The target was 4a-hydroxytetrahydrobiopterin dehydratase from Deinococcaceae.

Target sequence: MTLTHQEIQDQLPSGWTGSVSGISRDFTFESYEAGVAFAVHLALMAQRANHHPDTLTIGWKTVRVTYTTHSEGGVTGRDIAAARKVNTVIP

Starting binder sequence: SITERKLRRLMLQLIGFTIKYLAAGSRPLNEEEKKFVEKLKERVKEVEKLIENEPEKIKEKLKKTFDLVKSQFETLDEFVEENA

Backbone model:
């Protein structure tokens, strides 16, 4: 179920980084409000997919998203699929 | 500009509704909420047309924000329908 380091590196979508413990991407925005909108959109997607980010952090015109599968103790295909889905909704 | 103000207002309305929807546990919408989502859909179309009629400099300025708003609305509309 959990992916090896090599499997993660082979499957990481563009802009994502990470290892066996988790994957992440940072996003930047033209305004604080746009970052809030993006974070809310990701929360909606997470609820729809029933797979939630480990963390979802709103900073100053930035959002950091991390995924891991806590029940498995590492990164799974669900985390990779979620990261790919996030990439489809970036501006 | 007026187009920029309408886009920002639409973005804020969409943020607010989405937060309420999630806080309510994504339960099926009542009739008033359904009508509000239909109004949001119409506003997305209206703002899209307003942007299309703007000079290229204005279009470029607004494109990223509009793409965010449209994408979020589509996700909301789809998820609301799935839970209907």

Every structure and binding outcome here was predicted from a computed model of the interface, and none was measured.

The first trial, p.Ser71Lys/p.Phe79Leu, was predicted to bind far worse than the starting design. Both sites lay in binder helix 3. Ser71 had only grazed target His41 and Val89, whereas lysine rested against Val89 and hydrogen-bonded to the Thr88 backbone. Phe79 had covered target Leu44, Gln47 and Arg48, but leucine reached only Arg48. This trial could not separate the two effects.

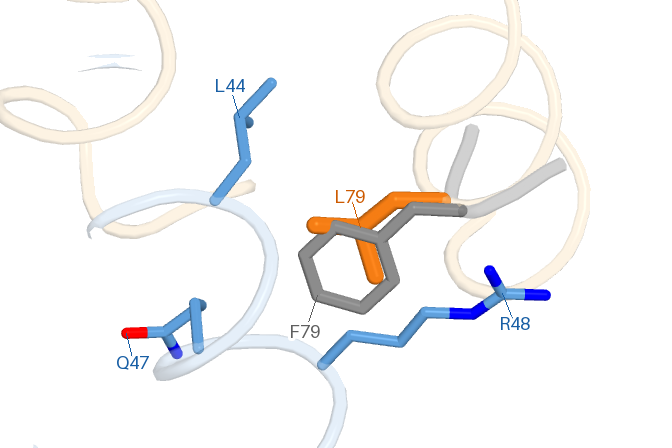
The p.Phe79Leu site with target Leu44, Gln47 and Arg48, showing the old side chain in gray, the new one in orange and target residues in blue. These views use one predicted model apiece and draw its polar contacts as dashes; a bond that most other predictions lack is treated as absent in the text.

With p.Phe79Leu installed alone, the binder was again modelled as far inferior. Leucine kept only target Arg48, and binder Tyr21 also lost its contact with target Leu44. This mutation was thus enough for a large loss, perhaps because it left Leu44 less well covered.

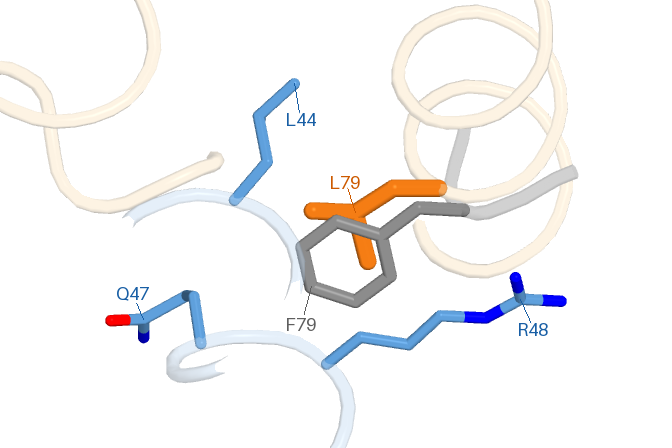
The p.Phe79Leu site with target Leu44, Gln47 and Arg48.

It seemed that p.Ile19Gln left predicted affinity far lower. Ile19, in binder helix 1, had lain against target Val40. The glutamine variant could not be placed on the target reliably, so its contacts were unknown, but a polar amide would be a poor partner for valine.

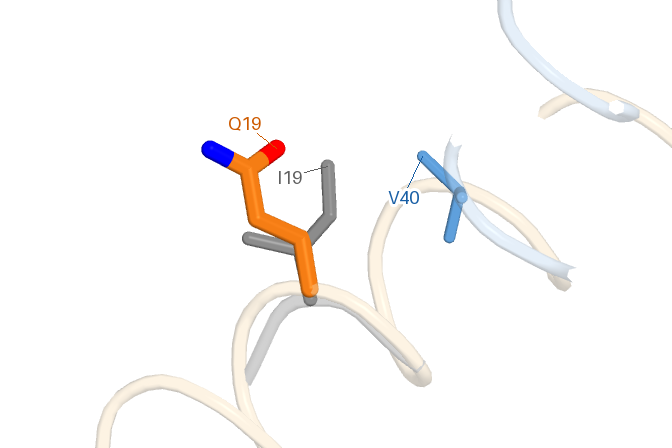
The p.Ile19Gln site with target Val40.

In the calculations, p.Leu68Val/p.Phe79Ile appeared to boost binding, and the pair became the current lead. In binder helix 3, Leu68 had touched target Ala34, Phe38 and Pro91, while valine sat against Phe29 and Phe38. Ile79 gave up target Gln47 but held Arg48 and, unlike leucine, Leu44. Binder Lys64 lost target Pro91. Neither mutation could be credited alone, but position 79 evidently did not require an aromatic ring.

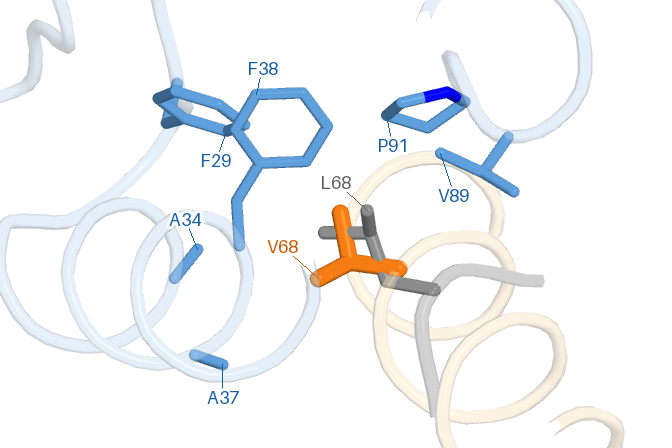
The p.Leu68Val site with target Phe29, Ala34, Ala37, Phe38, Val89 and Pro91.

When p.Met11Arg was introduced into the current lead, predicted binding was greatly weakened. Met11, in binder helix 1, had packed against target Glu33, Ala34 and Ala37. Arginine kept the alanines but formed no salt bridge with Glu33, and binder Val68 lost both target phenylalanines. The long, charged side chain may have disturbed the neighboring nonpolar packing.

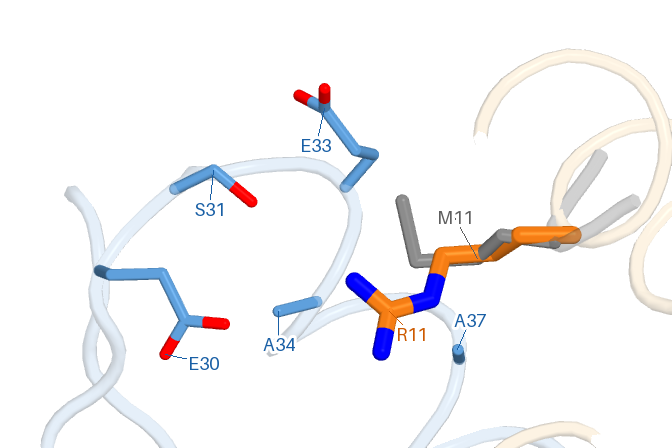
The p.Met11Arg site with target Glu30, Ser31, Glu33, Ala34 and Ala37.

Against the current lead, p.Lys61Tyr came out worse in prediction. Lys61, in binder helix 3, had only brushed target loop residue Glu30. Tyrosine packed against it, and binder Lys64 gained a salt bridge to the same glutamate. These added contacts did not explain the decline.

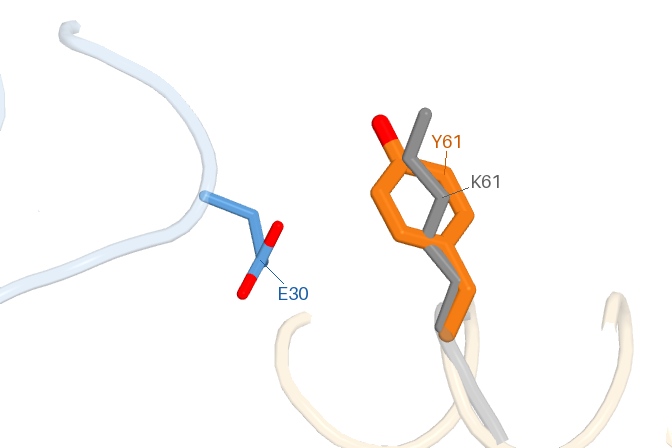
The p.Lys61Tyr site with target Glu30.

With p.Asp67Met/p.Val68Met installed, the design was predicted to be an inferior binder. In binder helix 3, Met67 touched target Pro91 as aspartate had, and Met68 added target Ala34 to Phe29 and Phe38. Binder Lys64 regained Pro91. Ordering two flexible side chains may have carried a cost, but the contacts gave no clear cause and singled out neither mutation.

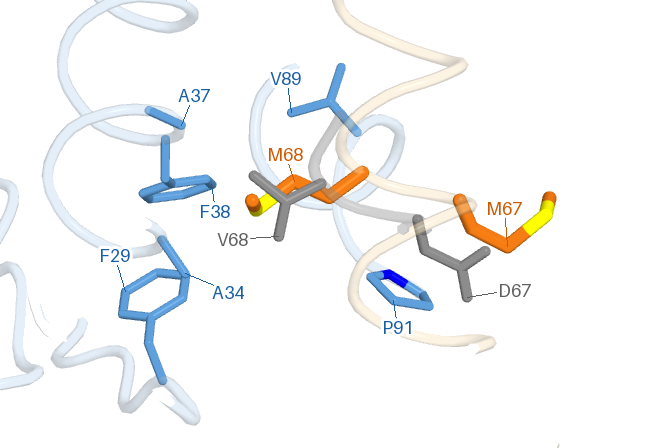
The p.Asp67Met/p.Val68Met sites with target Phe29, Ala34, Ala37, Phe38, Val89 and Pro91.

It seemed that p.Gln72Phe left computed affinity higher, and it joined the current lead. Gln72, in binder helix 3, had contacted only target His41, whereas phenylalanine spanned Ala37, Val40 and His41. A hydrophobic side chain probably suited this largely nonpolar face of the target helix better than an amide did.

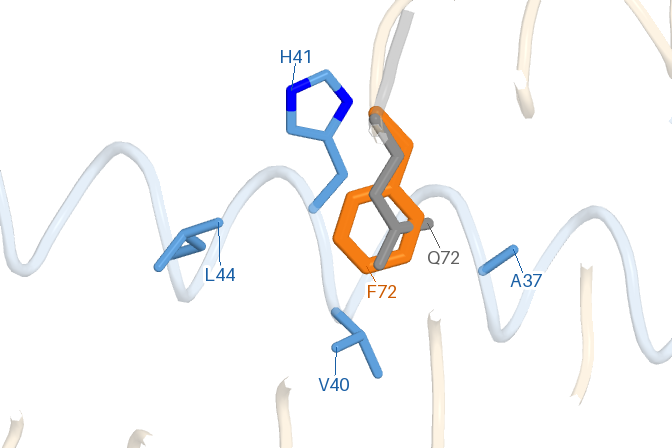
The p.Gln72Phe site with target Ala37, Val40, His41 and Leu44.

In the model, p.Arg8Asn appeared neutral and was not retained. Arg8, in binder helix 1, had formed a salt bridge with target Glu33. Asparagine made no lasting contact, while binder Val68 picked up target Pro91. The bridge seemed dispensable, as is common where water competes for charged groups.

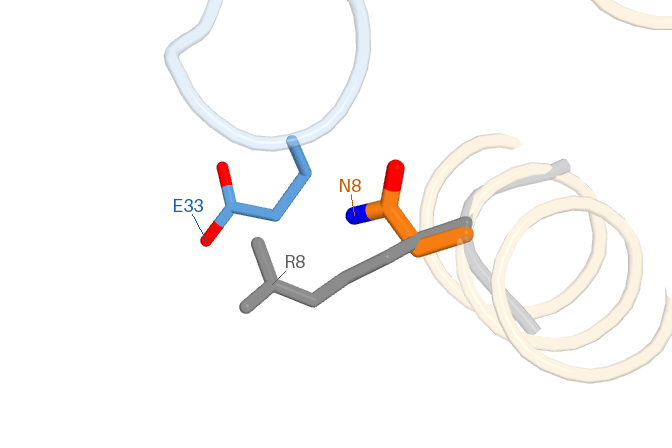
The p.Arg8Asn site with target Glu33.

When p.Leu22Ser was introduced, predicted binding was sharply weakened. Leu22, in binder helix 1, had nestled against target Ala43, Leu44 and Gln47, and the small, polar serine held none of them steadily. Binder Tyr21 also lost target Leu44. Although binder Val68 gained target Pro91, that apparently could not make up for uncovering this hydrophobic patch.

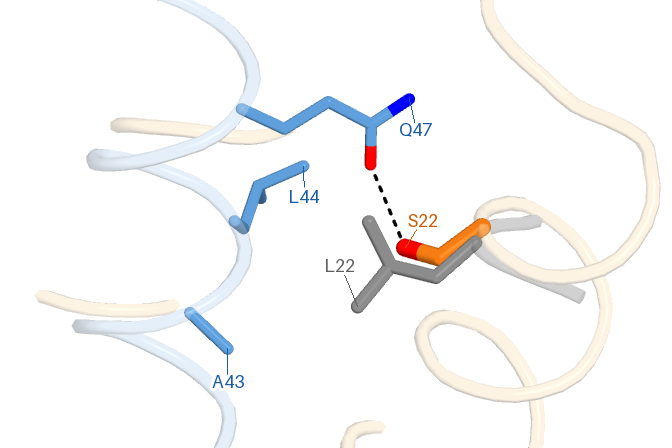
The p.Leu22Ser site with target Ala43, Leu44 and Gln47.

Compared with the current lead, p.Asp67Phe was predicted to bind better and was carried forward. Aspartate had touched only target Pro91, but phenylalanine lay across Val89, Ile90 and Pro91 at the target's C terminus. Binder Ser71 lost a hydrogen bond to the target Val89 backbone. Covering three nonpolar residues with a broad ring probably outweighed that loss.

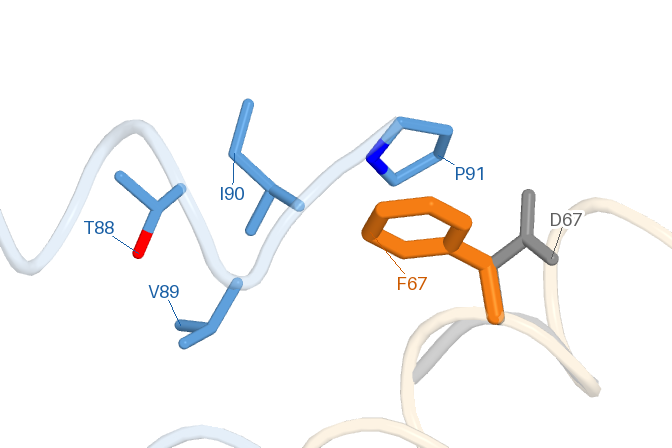
The p.Asp67Phe site with target Thr88, Val89, Ile90 and Pro91.

With p.Ile19Met installed, the binder was modelled as equivalent, and isoleucine stayed. Methionine met target Val40 just as isoleucine had. Taken with the glutamine result, this suggested that nonpolar character mattered more here than exact shape.

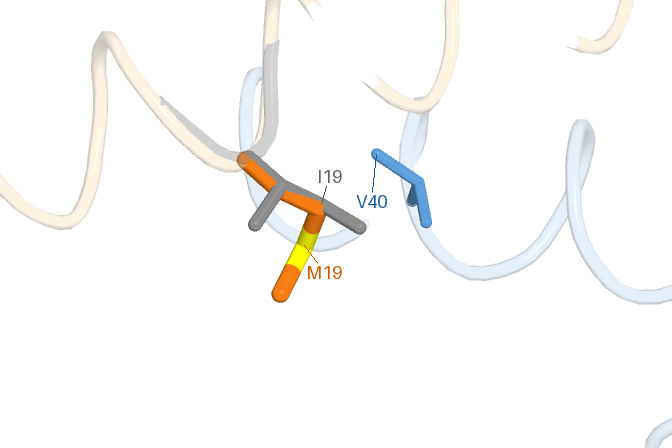
The p.Ile19Met site with target Val40.

It seemed that p.Met11Lys left expected affinity lower. In the current lead, Met11 rested on target Glu33 and Ala34, while lysine merely skimmed these and Ser31. Binder Lys64 lost its packing against target Glu30, and binder Val68 lost target Phe29 and Phe38. As with arginine, a positive charge near Glu33 brought no salt bridge and came with looser packing nearby.

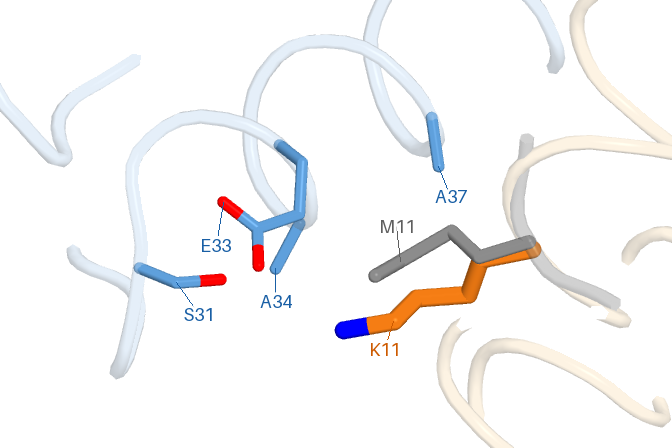
The p.Met11Lys site with target Ser31, Glu33, Ala34 and Ala37.

By computation, p.Met11Phe appeared to compromise binding. The ring added target Ala37 to Glu33 and Ala34, and binder Lys61 gained a salt bridge with target Glu30. However, binder Lys64 no longer packed against Glu30, and binder Val68 lost target Phe38. All three replacements for Met11 had broken that last contact, suggesting that the site needed methionine's slim, flexible fit as well as its lack of charge.

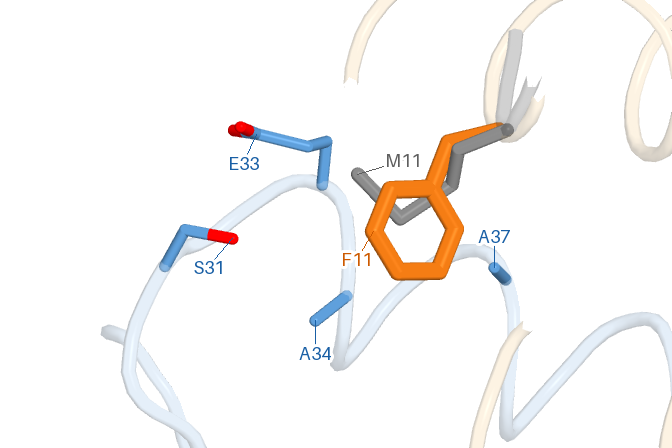
The p.Met11Phe site with target Ser31, Glu33, Ala34 and Ala37.

When p.Phe72Leu was introduced, predicted binding was essentially unchanged, and phenylalanine was kept. Leucine retained target His41 but not Ala37 or Val40, while binder Val68 took over contact with Ala37. The earlier gain over glutamine therefore probably reflected hydrophobicity more than any need for a ring.

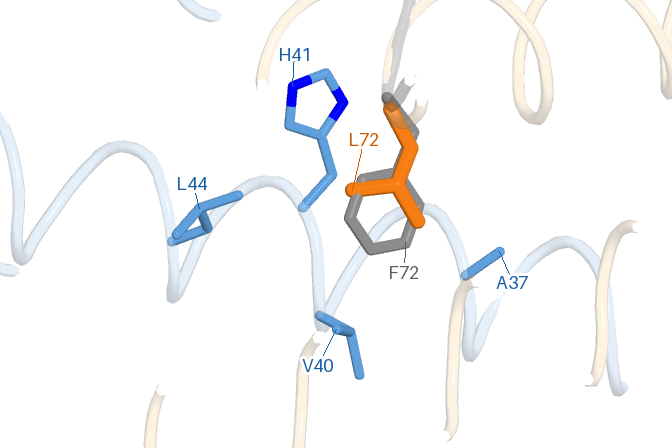
The p.Phe72Leu site with target Ala37, Val40, His41 and Leu44.

Set against the current lead, p.Thr18Asn was computed to bind worse. Thr18, in binder helix 1, had packed against target Val40 and Leu44, which asparagine scarcely reached. Binder Leu76 lost Leu44 as well. Threonine's branched shape and methyl group likely suited these aliphatic neighbors better than an amide.

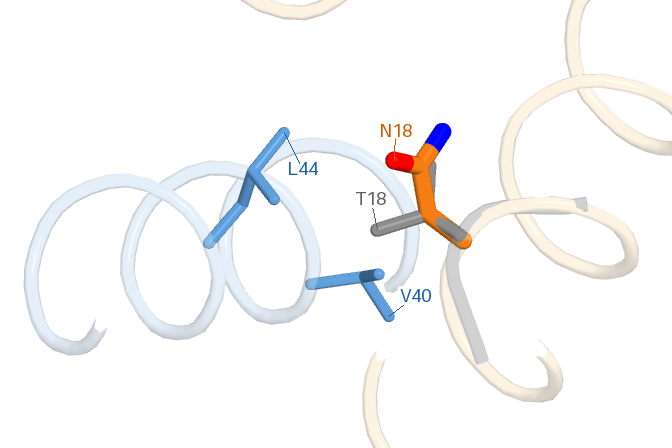
The p.Thr18Asn site with target Val40 and Leu44.

With p.Thr18Gln/p.Phe67Leu installed, the binder was predicted to be far inferior. Gln18 still contacted target Val40 and Leu44, but Leu67 lost target Ile90 and only grazed Val89 and Pro91. Binder Lys64 shifted from target Glu30 to Phe29 and hydrogen-bonded to the side chain and backbone of Thr28. Binder Leu22 lost target Ala43, and binder Val68 lost target Phe29. An amide at 18 and thinner cover at 67 were both plausible causes, and their shares could not be separated.

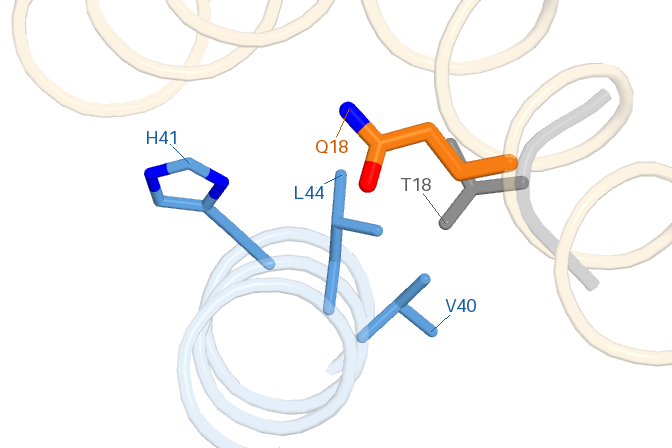
The p.Thr18Gln site with target Val40, His41 and Leu44.

It seemed that p.Glu78Arg left predicted affinity about where it was, and glutamate stayed. In binder helix 3, the mutation replaced a salt bridge to target Arg48 with a positive charge close to target Arg48 and Lys85. The contacts did not explain this tolerance, though flexible surface side chains can often ease such repulsion.

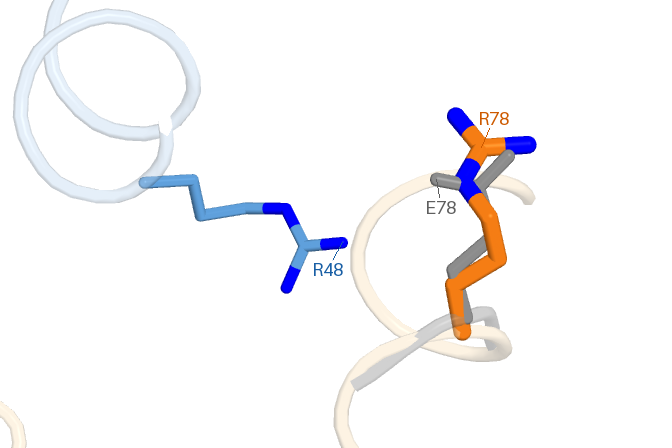
The p.Glu78Arg site with target Arg48.

The best design overall carried p.Asp67Phe/p.Leu68Val/p.Gln72Phe/p.Phe79Ile, all in binder helix 3. It was predicted to bind far better than the starting design, and its interface was modelled with confidence.

Final binder sequence: SITERKLRRLMLQLIGFTIKYLAAGSRPLNEEEKKFVEKLKERVKEVEKLIENEPEKIKEKLKKTFFVVKSFFETLDEIVEENA

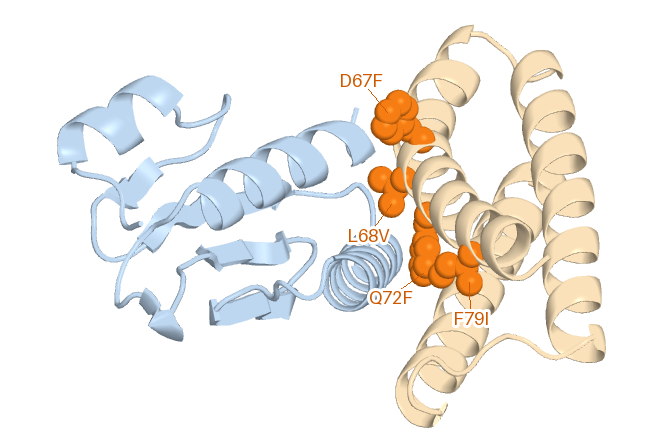
The whole final complex, with the target in pale blue, the binder in pale orange and side chains that differ from the start as orange spheres.

For this target, the predictions favored close, nonpolar cover of the helical face running through Ala37, Val40, His41, Ala43 and Leu44. On binder helix 1, that meant leucine at 22, isoleucine or methionine at 19, threonine at 18 and methionine at 11. On helix 3, it meant phenylalanine or leucine at 72 and a residue at 79 that reached target Leu44, as isoleucine and phenylalanine did. They also favored a broad ring at binder position 67 over target Val89, Ile90 and Pro91. Binder Val68 against target Phe29 and Phe38 belonged to the preferred arrangement, though its benefit was seen only together with Ile79. Binder Ile15, Tyr21, Thr75, Leu76 and Glu82 made contacts but were never varied.

The predictions disfavored amides at binder positions 18 and 19, serine at 22, leucine at 79, tyrosine at 61, and a positive charge or a ring at 11. The salt bridges from binder Arg8 and Glu78 could each be given up with little predicted effect. Added contacts alone were an unreliable guide, and the models generally favored designs that kept the packing around target Phe38, Val40 and Leu44 intact.